A binder for this site on nicotinamidase from Neokomagataea has to fit a surface made of loops, where exposed backbone lies among nonpolar and charged side chains. The chemical problem is to cover the greasy parts while giving partners to the polar groups that lose their water. All structures and binding effects here come from computation, and none is a laboratory measurement.

Target sequence: MPSYSQAALLIIDVQNDFLPGGTLAVAGGDAIIAPINDLLKADWATIIATKDWHPVNHCSFKQHGGPWPTHCVAATHGAAFPDTLMTDKIHHIVHKGLDPKCDSYSAFFDNERIHSTGLKGLLSGLEIEELHICGLALDVCVKATIDDALENGFKVTLHSPASKGLTPDPTPLLESFSQQGVTIR

Starting binder, a 70-residue minibinder: GEREKAERRNRIIERMLKKGEYAALLRAAKIDAADKDPAKVKEVEDELKEQMAKGNEEKIEEIIKEVVLN

In the starting model, binder helix 1 lies along the target loop from Cys59 to Trp68. Helix 2 surrounds target Trp68, reaches Leu166 and Thr167, and forms salt bridges with Lys62. Each variant is built from the incumbent, the best design so far, and compared with it.

The Asn10Ser variant is predicted to be the stronger binder. Neither side chain at this helix 1 position holds a contact with the target, and elsewhere binder Arg15 loses its packing against target Tyr105. The contacts do not explain the gain. Ser10 is carried forward.

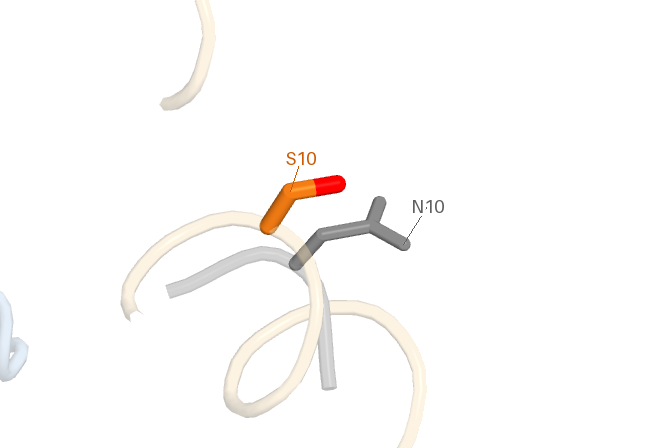
Asn10Ser has no target residue near enough to draw; close-ups show the old side chain in gray, the new one in orange and target residues in blue. Dashes in these pictures mark polar contacts in a single prediction; the description keeps to bonds found in a majority of the models.

Should the binder carry Ala23Asn/Asp35Tyr, its predicted affinity falls sharply. On helix 2, Ala23 rests against target Leu166 and Thr167, whereas Asn23 keeps only Thr167. Tyr35 still touches target Lys62 but cannot form the salt bridge that Asp35 makes. Either the polar amide or the lost charge could be responsible, and the incumbent stays.

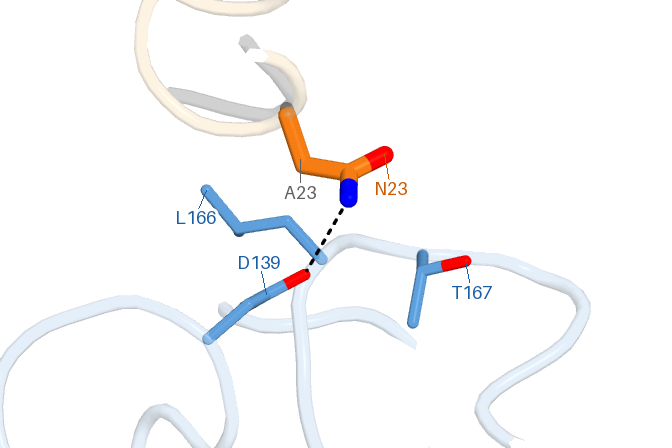
Ala23Asn is shown with target Asp139, Leu166 and Thr167.

With Arg8Gln/Asp32Gly, computed affinity drops steeply. In the incumbent, Arg8 on helix 1 hydrogen-bonds to the backbone of target His64, and Asp32 on helix 2 pairs with target Lys62. The variant cannot be placed reliably on the target. Glutamine has less reach than arginine, while glycine removes a charge and tends to loosen a helix, but their shares cannot be separated.

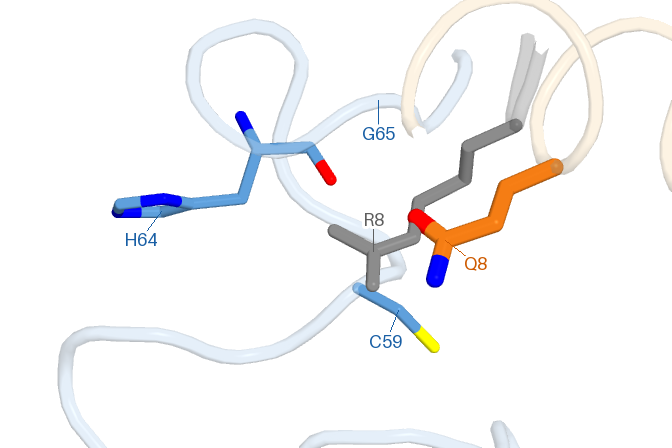
Arg8Gln is shown with target Cys59, His64 and Gly65.

Taken on its own, Met16Lys appears to strongly disfavor binding in the model. Met16 on helix 1 lies against target Trp68, and with lysine no dependable pose emerges. The likely cost is that of putting a charged amine where a nonpolar side chain covers the indole ring.

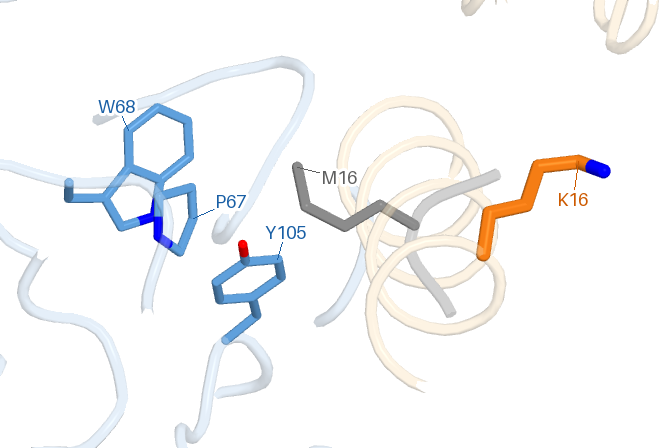
Met16Lys, laid onto the earlier design's pose, is shown with target Pro67, Trp68 and Tyr105.

For Arg3Lys/Lys5Leu, the computed verdict is beneficial. Position 3 on helix 1 has no lasting target contact before or after. Leu5 packs against target His64 and Gly65 as Lys5 does, and binder Arg9 gains a hydrogen bond to the Gly65 backbone. Leucine may supply the same packing without a charge to desolvate, though neither edit is tested alone. Both enter the incumbent.

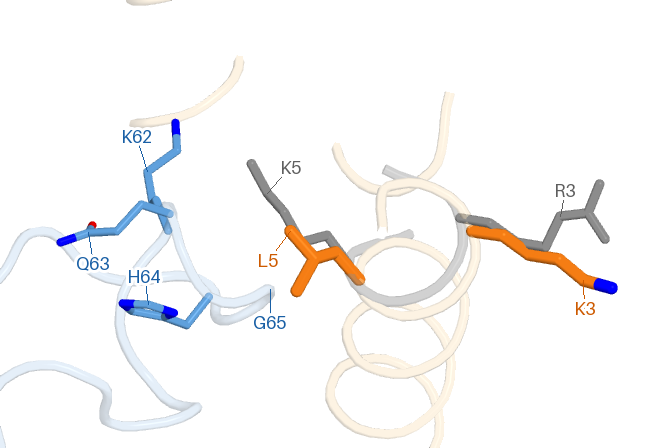
Lys5Leu and Arg3Lys are shown with target Lys62, Gln63, His64 and Gly65.

The Arg8Ala/Arg9Gln form is expected to grip the target far less tightly. In the incumbent, Arg8 touches target Cys59 and bonds to the backbone of His64, while Arg9 bonds to the backbone of Gly65 and Gly66. Without these helix 1 arginines, the pose becomes uncertain. Guanidinium groups are good donors to exposed carbonyls, which suggests why the pair is missed.

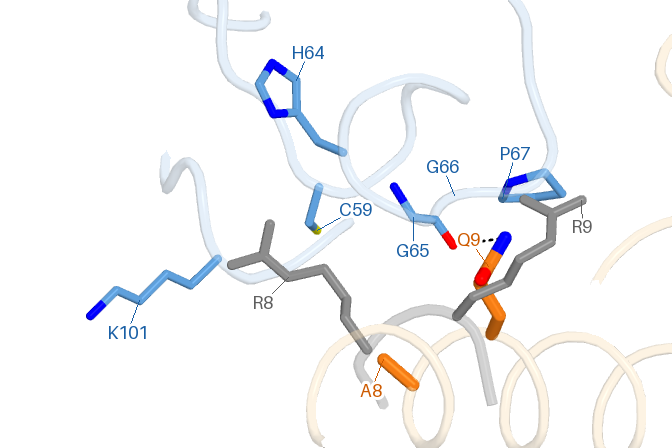
Arg9Gln and Arg8Ala are shown with target Cys59, His64, Gly65, Gly66, Pro67 and Lys101.

The Lys49Trp variant comes out as the weaker binder in the prediction. Lys49 on helix 3 makes no steady target contact, whereas Trp49 reaches target Leu166, Thr167 and Pro168. Binder Arg15 also gains a salt bridge with target Glu112, but Arg9 loses its hydrogen bond to Gly65 and Arg8 shifts its packing from Cys59 to Gly65. The new patch may come at the expense of the fit along helix 1. Lys49 stays.

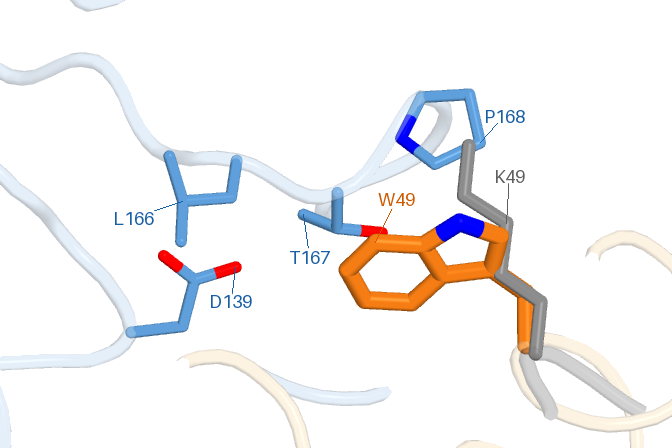
Lys49Trp is shown with target Asp139, Leu166, Thr167 and Pro168, with the old binder laid onto the new pose.

If the binder carries Ala24Trp, its modelled affinity falls a long way. Ala24 on helix 2 sits against target Trp68, and the variant yields no trustworthy placement. A space that suits a methyl group probably cannot take an indole.

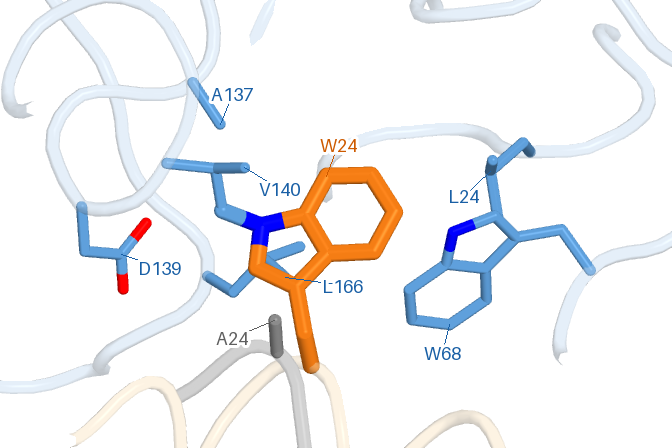
Ala24Trp is shown with target Leu24, Trp68, Ala137, Asp139, Val140 and Leu166.

With Ala29Val, predicted affinity rises. Neither residue at this helix 2 position keeps a contact with the target, so the effect seems indirect. Binder Arg9 exchanges a hydrogen bond to the target Gly65 backbone for one to the Lys62 backbone, Arg8 moves its packing from Cys59 to Gly65, and Arg15 leaves target Asn111. Valine may alter how the helices settle together. This variant becomes the incumbent.

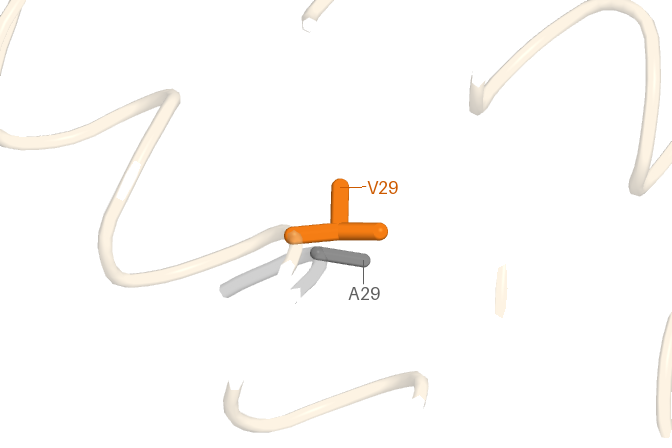
Ala29Val is shown with no target residue close enough to draw.

As a lone edit, Arg9Tyr appears very unfavorable to predicted binding. Arg9 now hydrogen-bonds to the backbone of target Lys62 and Gly66 and packs against Pro67, despite lying near the positive charge of Lys62. With tyrosine, no convincing pose is found. As with glutamine in the earlier pair, the replacement probably cannot reproduce arginine's reach and spread of donors.

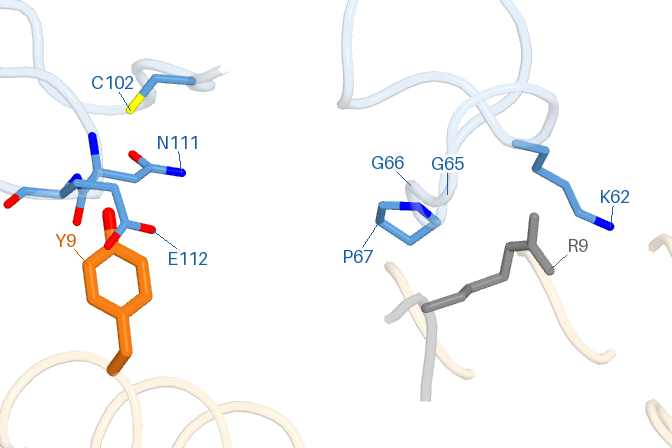
Arg9Tyr, laid onto the earlier design's pose, is shown with target Lys62, Gly65, Gly66, Pro67, Cys102, Asn111 and Glu112.

The computed verdict on Arg27Lys is severely detrimental. Arg27 on helix 2 bonds to the backbone of target Ala25 and lies against Trp68. Lys27 keeps both interactions and adds packing against Leu24 and Leu166. Elsewhere, binder Ile31 gains contact with target Lys62, and Arg9 loses its packing on Gly66. These changes hardly account for so large a loss, though a flat guanidinium may suit the indole better than an amine does.

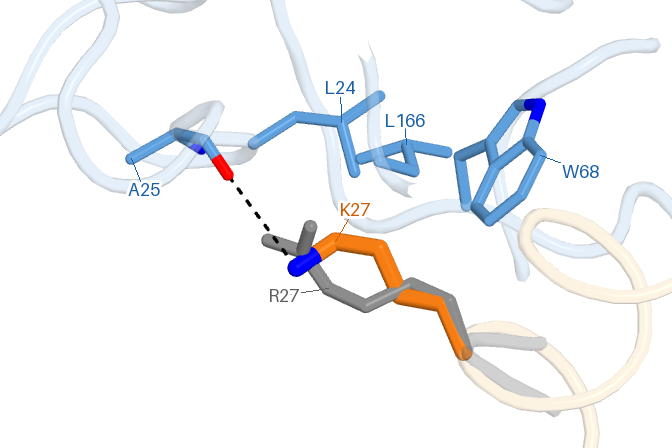
Arg27Lys is shown with target Leu24, Ala25, Trp68 and Leu166.

The Glu61Ile form is expected to grip the target about as tightly as the incumbent. This helix 4 position has no steady target contact with either side chain, which fits the neutral result. Glu61 is retained.

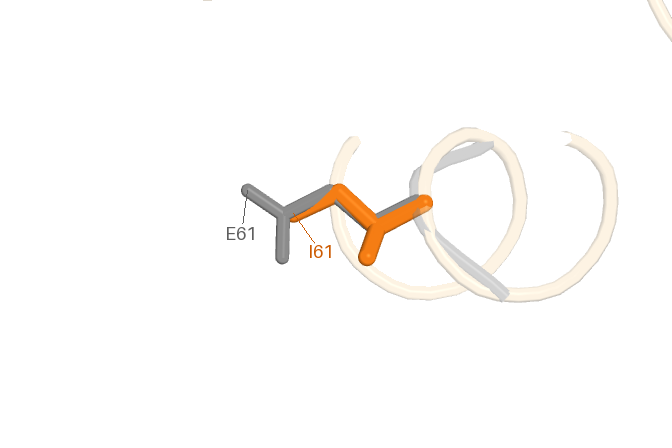
Glu61Ile is shown, with no target residue within drawing range.

The Leu5Tyr/Met16Gln variant is predicted to be much the weaker binder. In the incumbent, Leu5 covers target His64 and Gly65, and Met16 covers Pro67 and Trp68. The variant has no well-defined pose. Glutamine, like lysine before it, brings a polar tip to a nonpolar patch, but the bulk of Tyr5 could also contribute.

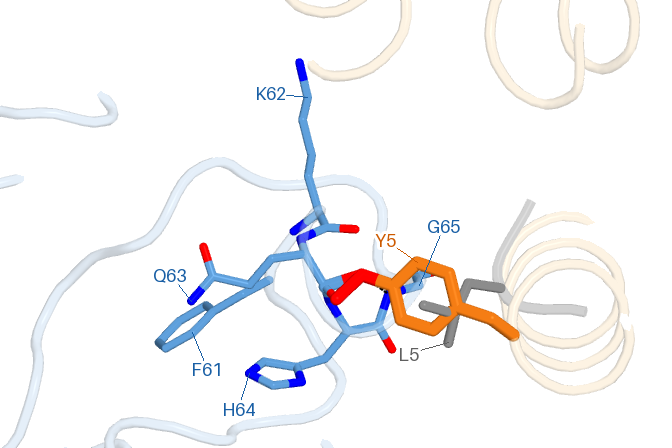
Leu5Tyr is shown with target Phe61, Lys62, Gln63, His64 and Gly65.

Should the binder carry Ile31Gln, its computed affinity falls. Ile31 on helix 2 packs against target Trp68 and Pro69. Gln31 gives up that packing for a hydrogen bond to the Pro67 backbone, while binder Ala24 picks up contact with Trp68. The new bond apparently does not repay the lost nonpolar cover.

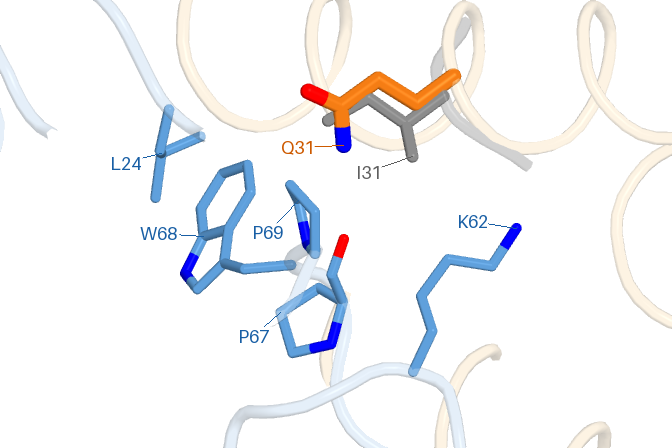
Ile31Gln is shown with target Leu24, Lys62, Pro67, Trp68 and Pro69.

With Ile12Ala, predicted affinity declines. Both side chains at this helix 1 position touch target Pro67, and binder Ala24 again gains contact with Trp68. Alanine presumably covers less of the proline ring, so a contact can persist yet be worth less.

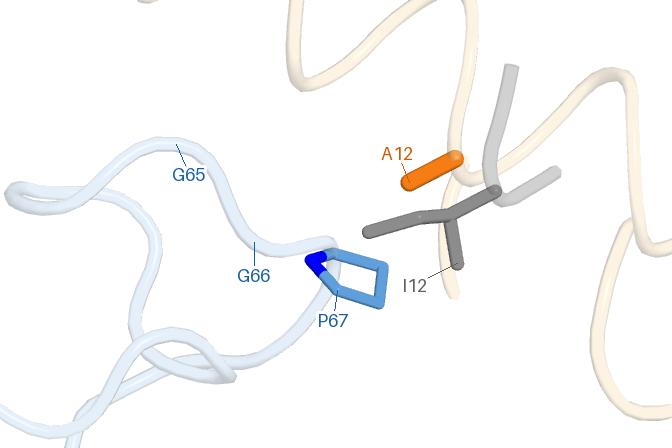
Ile12Ala is shown with target Gly65, Gly66 and Pro67.

The best design overall is Arg3Lys/Lys5Leu/Asn10Ser/Ala29Val. It has a confidently modelled interface and is predicted to bind far better than the start, although Leu5 is the only edited residue in steady contact with the target.

Final binder: GEKELAERRSRIIERMLKKGEYAALLRAVKIDAADKDPAKVKEVEDELKEQMAKGNEEKIEEIIKEVVLN

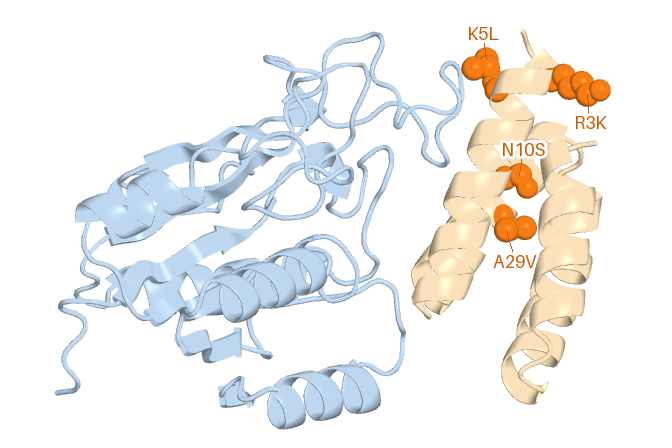
The final complex shows the target in pale blue, the binder in pale orange and the side chains that differ from the start as orange spheres.

For this target, the predictions favor nonpolar cover over Pro67, Trp68 and Pro69, supplied by binder Ile12, Met16 and Ile31, with a small residue at position 24. They favor binder Arg9 against the backbone of the Lys62 to Gly66 loop, and Arg27 beside target Trp68 and Ala25. Support for binder Leu5, Arg8 and Ala23, and for Asp32 and Asp35 opposite target Lys62, is less direct because it comes from paired edits. Away from the contact surface, Ser10 and Val29 are preferred. The predictions argue against polar replacements at binder positions 16 and 31, trimming Ile12, putting tryptophan at 24 or 49, and treating lysine as a substitute for Arg27.